Nanobody design against a Mesorhizobium amino acid racemase

The target is an amino acid racemase from an unclassified Mesorhizobium, possibly a single domain of the enzyme.

Target sequence: MEAARGLEAAGAHGLVICTNTMHKLADDVQAAVSIPLIHIADATAHAVVEAGVKRPALLATRFTMEQDFYKGRLADKYGLQPVVPNQAGRDMVHRVIYDELCQGVVEDRSKAAYIAEVGRMRRDEKVDSVIMGCTEITMLIGQGDFDIPVFDTTRIHAEAAIEFALS

Starting nanobody, numbered sequentially along the chain like the target: QVQLQESGGGLVQAGGSLRLSCAASGSISSDYYPGWYRQAPGKQREFVAISYDGYDYYAGSVKGRFTISRDNAKNTVYLQMNSLEPEDTAVYYCNVWDSSRDYWGQGTQVTVSA

Computed backbone of the complex, before any changes:
């Protein structure tokens, strides 16, 4: 809260929280300031809605996938139906991020596991798109691996912040 | 701990078939990503196939020729290799992997002659 108030007092016109995990505090931060907070989930939701899809698979850290602050915001504010992997899939997605991608390691078996989990989610959960909810995931998979839309939350959030700054 | 033992490798002429087996010494019901990998001399180990809850994924170089399967009653994972090519020559490794642990077999040699 103190840093957000300091930026407002310095004349900032908008605030950006750089990680999906830190967005859990979004309501507290927005309540502390009068300038708009550019929430990564809101920017991502706009991209999902604009693409005409509504059941995105959410691949992220365990915290982001399991807590309601991200999924709940997409559902409650935008009417989307975000879907996370089952527990085994969430464990796999999370561990690959921390034990491999954060260490700069990109493994073909981990790429294959991510693709297979999305395939299961398409078959069983009817997902129609993929949200890459962690920057490191872009090292492993991308739009070229899927025939459904893939949303890079880091790129989308950065683009939204730039558009706000230029408006 | 789970120990994995591959079998079924050998020498085969191009165009032939082999079926590899991977027997597990303990339950693999807790593993959800059984798979096959291979390593040719002087190369890094590369992905061949993975099985996940009825959804199977293959390296592009083997897709349509290789089939992964499992027999839960026997704790065994299989790789059916059809239309073999000399480029398939490698040591083939069985792997079972979950979010915490990674078990590898000792490997079985597959040699495809022209």

Every structure and binding outcome here comes from computation, and none has been measured in an experiment.

1. If we introduce N95->L, the prediction is looser binding. Binder N95, at the base of CDR3, makes only glancing contact with target R109, yet with leucine there the nanobody cannot be placed on the target with confidence. So faint a contact does not explain the loss, though the small polar side chain may help support the loop. The starting design remains the incumbent, the best design so far.

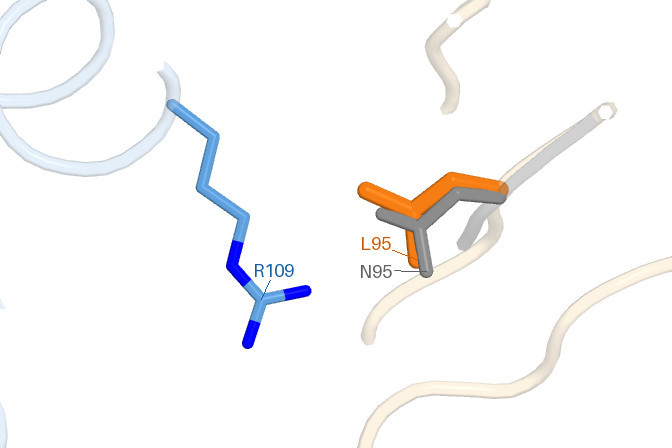
N95->L near target R109, with the variant overlaid on the earlier design's pose, the old side chain in gray, the new one in orange and the target in blue. Dashes in these pictures mark polar contacts in a single prediction; some don't hold up in repeat predictions, and the text doesn't count them.

2. The S99->A variant is predicted to be better able to bind the target. In CDR3, S99 lies against target D91 and R95 and has a backbone hydrogen bond to the arginine. Alanine, which lacks the hydroxyl, keeps only the packing against target R95. The gain comes with no new contact to account for it. This variant becomes the incumbent.

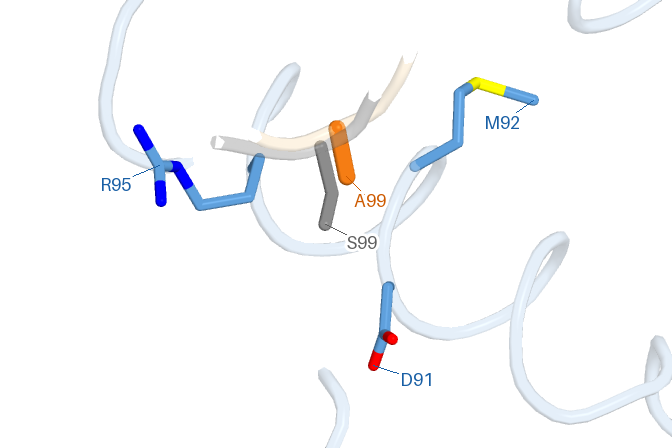
S99->A with target D91, M92 and R95.

3. Y55->P leaves the nanobody a much weaker binder in the model. The CDR2 tyrosine rests on target A116 and G119, where the helix has so little side chain that a flat ring can lie close. With proline, no reliable binding arrangement emerges. Proline removes the ring and restricts the backbone, and either effect could be responsible. Y55 stays.

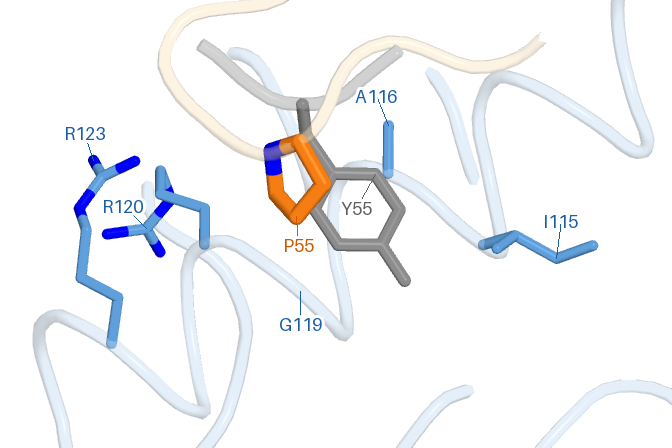
Y55->P with target I115, A116, G119, R120 and R123.

4. In this model, Y33->F appears to make the nanobody better at binding the target. Both rings sit against target M92 and A113 from CDR1, and elsewhere binder Y52 gains a hydrogen bond to target N86. Phenylalanine may suit this nonpolar patch because it covers the same residues without a hydroxyl that needs water or a partner. The substitution is carried forward.

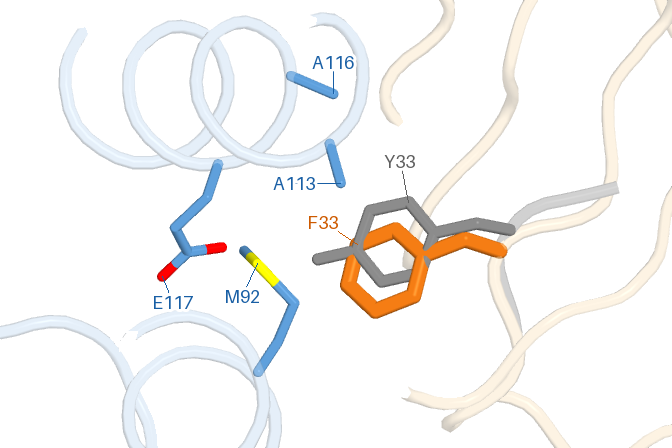
Y33->F with target M92, A113, A116 and E117.

5. If we introduce D53->N and W97->F together, we see much tighter predicted binding. In CDR2, the neutral asparagine keeps the aspartate's packing against target R120 and adds a backbone hydrogen bond to target R123. In CDR3, phenylalanine retains the tryptophan's contacts with target M92, V96, R109 and A113, while giving up target S110 and reaching target R95. Binder R101 also gains a backbone hydrogen bond to target R95, and binder W104 settles against target R109. The smaller ring may let CDR3 seat more closely, but the two contributions cannot be separated. Both substitutions enter the incumbent.

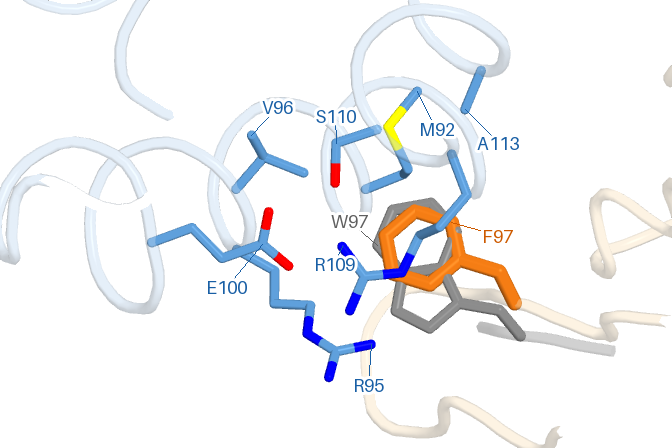
W97->F with target M92, R95, V96, E100, R109, S110 and A113.

6. The F97->Y variant is expected to be far less able to bind the target. F97 occupies a site lined by target M92, V96 and A113, together with target R95 and R109, and the tyrosine version yields no trustworthy docked structure. The only difference is a hydroxyl, which suggests that the tip of the ring has no room or no partner for a polar group. The incumbent keeps F97.

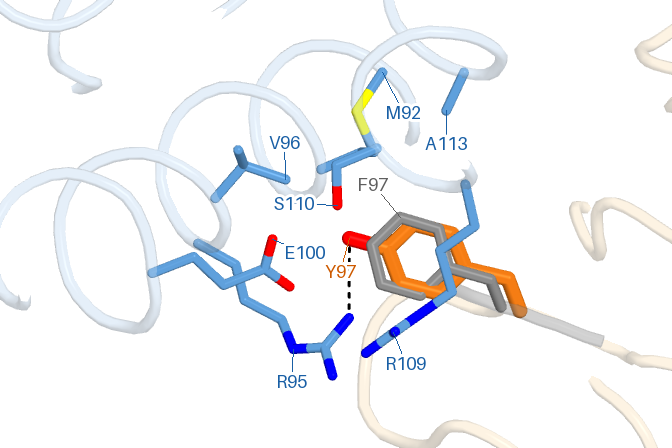
F97->Y with target M92, R95, V96, E100, R109, S110 and A113.

7. Combining N53->Q, D98->S and R101->S leaves the nanobody a stronger predicted binder. Glutamine, one methylene longer than asparagine, forms a hydrogen bond to target N86 while preserving the packing on target R120 and the backbone bond to target R123. The CDR3 serines shed the charges at positions 98 and 101 but keep their backbone hydrogen bonds to target R95. Taking an arginine away from the neighborhood of another could ease repulsion, although no single substitution can be credited. All three are carried forward.

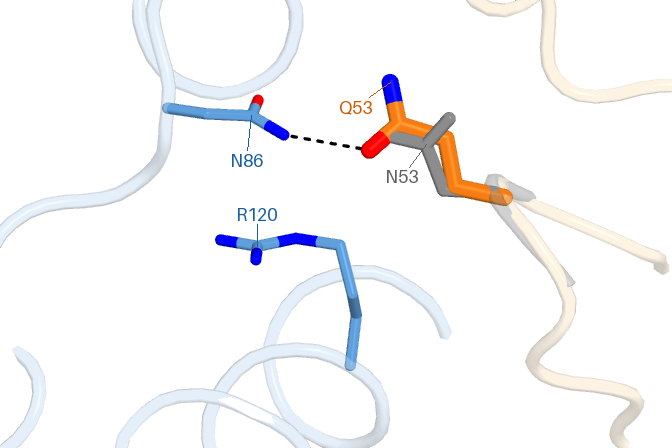
N53->Q with target N86 and R120.

8. In this model, Q53->D appears to leave the nanobody no better or worse at binding. Aspartate loses the hydrogen bond to target N86 and brings a negative charge close to target D124, but it still lies against target R120 and keeps the backbone bond to target R123. The nearby arginines may offset the repulsion, and the glutamine's bond to target N86 seems dispensable. The incumbent retains Q53.

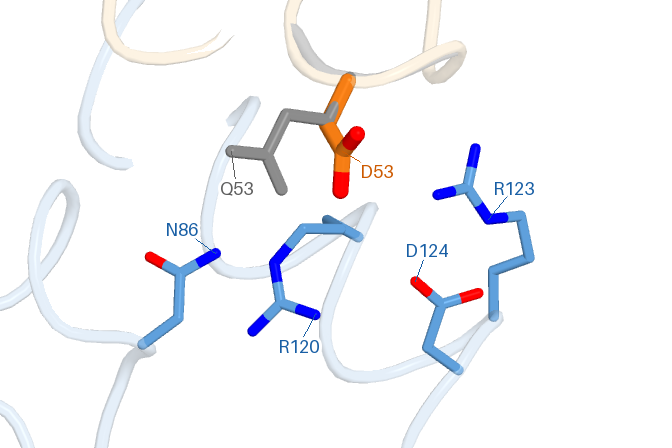
Q53->D with target N86, R120, R123 and D124.

9. If we introduce P34->V, computed binding holds about steady. Neither residue at this CDR1 position has a lasting contact with the target. Next door, binder F33 extends its packing to target A116 and E117, perhaps because the backbone is freer without proline, but this brings no clear benefit. The substitution is not kept.

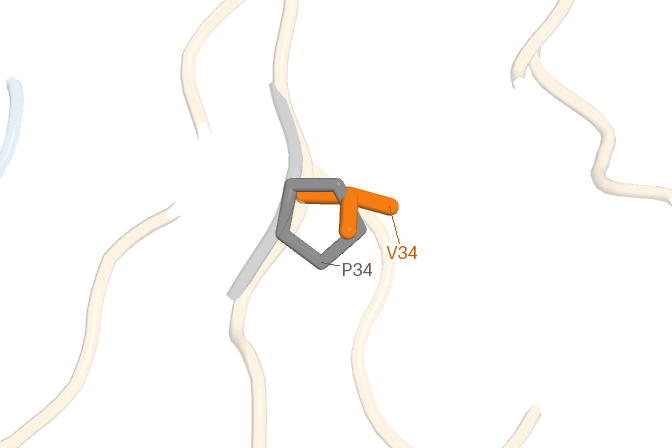
P34->V, with no target residue near enough to be drawn.

10. The variant with F33->Y, Q53->D and A99->S is predicted to be less able to bind the target. All three restore starting residues. Y33 keeps target M92 and A113, adds target A116 and E117, and hydrogen bonds to that glutamate, while binder Y52 loses its packing against it. D53 trades the bond to target N86 for a salt bridge with target R123, again close to the like charge of target D124. S99 touches target D91, as the alanine does in the incumbent.

Because Q53->D alone makes little predicted difference, and both F33 and A99 were improvements on their own, the returning hydroxyls are the likelier cause. The new polar contacts do not compensate, and the incumbent stands.

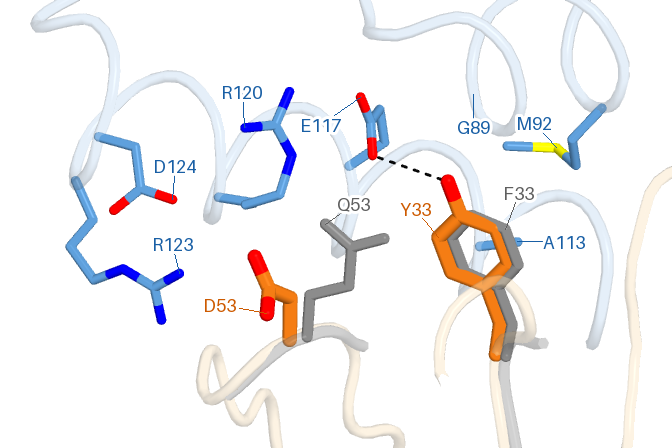
F33->Y and Q53->D with target G89, M92, A113, E117, R120, R123 and D124.

11. Together, I50->V, S98->D and A99->Q leave the nanobody a far weaker binder in the model. In CDR2, I50 covers target A112 and A113, whereas the shorter valine only grazes target A112. D98 loses the serine's backbone bond to target R95, and Q99 leaves target D91 to pack against and hydrogen bond with that arginine.

The whole nanobody shifts. Binder F47, Y55 and Y57 pick up target D108, I115 and A112, respectively, while binder D31, F33 and Y37 lose target A88, M92 and R109. Small alanines probably need a partner long enough to reach them, but the blame cannot be assigned to one substitution, and D98 was present in earlier incumbents. None of the three is adopted.

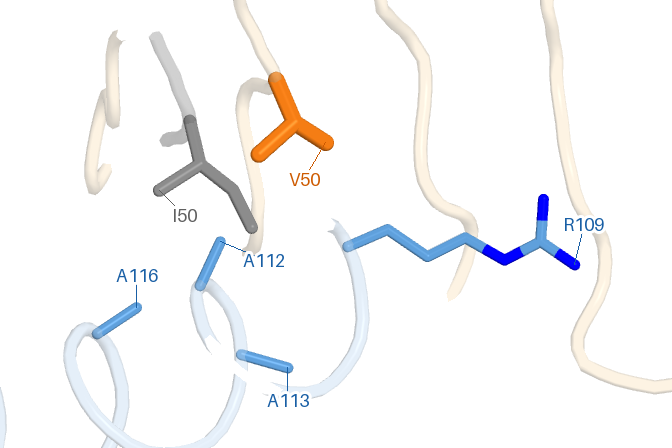
I50->V with target R109, A112, A113 and A116.

12. In this model, S30->D appears to leave the nanobody about as good at binding as before. Neither serine nor aspartate at this CDR1 position engages the target consistently, so the added charge presumably stays in solvent. The incumbent is unchanged.

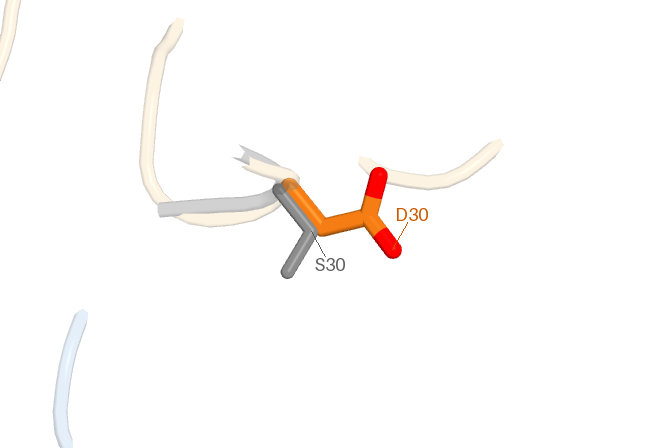
S30->D, with no target residue close enough to be drawn.

13. If we introduce F97->D and S100->F, we see much looser predicted binding. D97 forms salt bridges with target R95 and R109 and still packs against the latter, but it abandons target M92, V96 and A113. S100 only brushes target R95, and F100 finds no stable contact. Binder Y52 exchanges its hydrogen bond to target N86 for one to target E117 and comes to rest on target M92 and A116, while binder D31 and F33 lose target A88 and A113.

The likely reading is that charge pairing cannot replace a ring in this nonpolar site, although F100 may share the blame. Both substitutions are dropped.

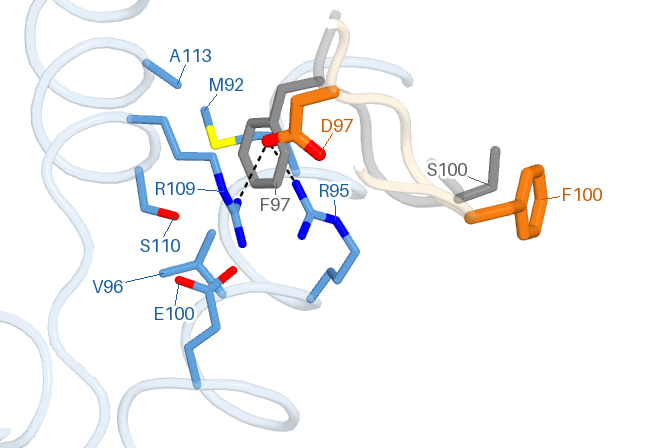
F97->D and S100->F with target M92, R95, V96, E100, R109, S110 and A113.

14. The variant with D31->R and Y55->L is expected to be less able to bind the target. In CDR1, D31 rests on target A88, which the arginine scarcely reaches. L55 keeps the tyrosine's contacts with target G119 and R120 but trades target A116 for R123. Binder Y52 takes up target A116 and switches its hydrogen bond from target N86 to E117. Binder I50 also loses target A113, and binder G54 loses its backbone bond to target R123.

A branched side chain may cover this flat stretch of helix less well than a ring, though the arginine could also be responsible. The incumbent keeps D31 and Y55.

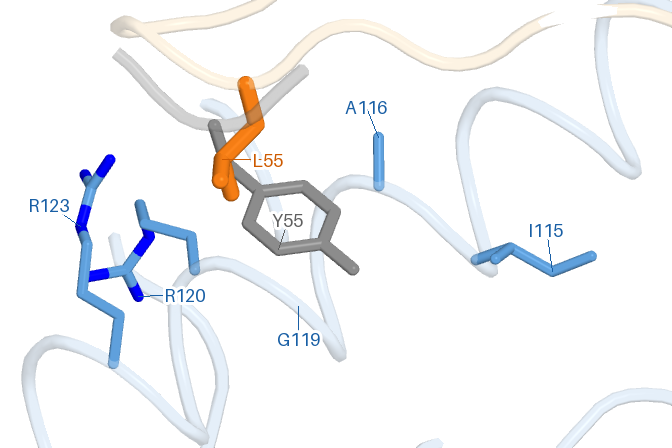
Y55->L with target I115, A116, G119, R120 and R123.

15. A99->D leaves the nanobody an about equally good binder in the model. Aspartate touches target D91 just as alanine does, even though this brings two negative charges together. Nearby target R95 or exposure to water may soften the repulsion. The position evidently tolerates more than a nonpolar side chain, but A99 stays.

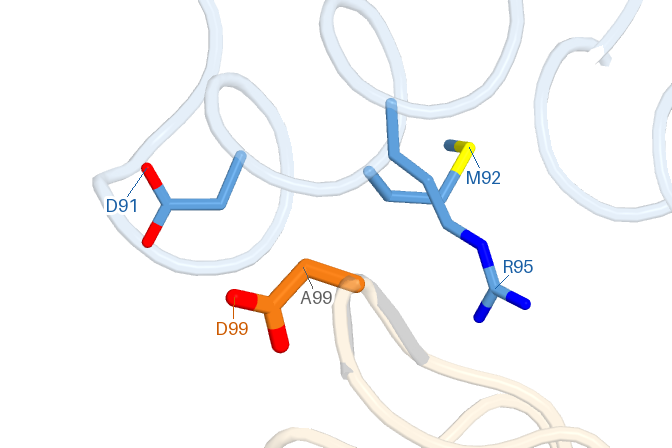
A99->D with target D91, M92 and R95.

The best design overall is the incumbent from variant 7, carrying Y33->F, D53->Q, W97->F, D98->S, S99->A and R101->S relative to the start. Its interface is modelled with confidence, and it is predicted to bind far better than the starting nanobody.

Final sequence: QVQLQESGGGLVQAGGSLRLSCAASGSISSDYFPGWYRQAPGKQREFVAISYQGYDYYAGSVKGRFTISRDNAKNTVYLQMNSLEPEDTAVYYCNVFSASSDYWGQGTQVTVSA

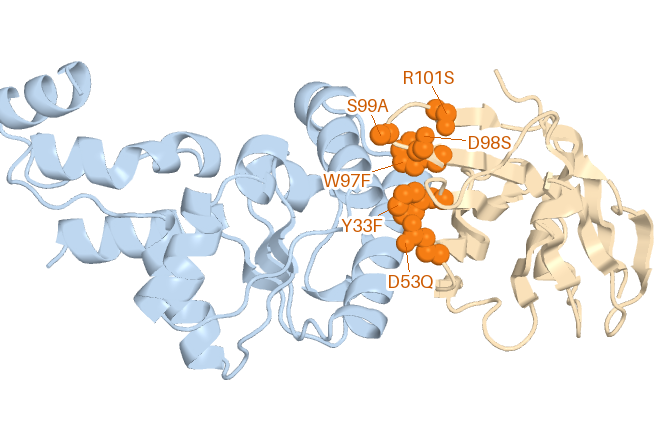
The whole final complex, with the target in pale blue, the binder in pale orange and the side chains that differ from the start as orange spheres.

Against this target, the predictions favor nonpolar cover for the helical surface around target M92, V96, A112 and A113. Phenylalanine is preferred at binder positions 33 and 97, with I50 reaching the alanines and Y55 lying over target A116 and G119. Around this core, the modelled interface uses backbone hydrogen bonds from binder S98 and S101 to target R95, and from binder Q53 and G54 to target R123. Binder Y37 and W104 pack against target R109, which also pairs with binder D102, while binder R45 pairs with target E107.

There is more latitude at the edges, where the predictions accept glutamine or aspartate at binder position 53, alanine or aspartate at 99, and the substitutions tried at 30 and 34. They argue against a ring hydroxyl at 33 and especially at 97, proline at 55 and leucine at 95, and more tentatively against shortening I50 or putting a charge at 97. Where variants gain salt bridges or hydrogen bonds but give up nonpolar packing, predicted binding falls.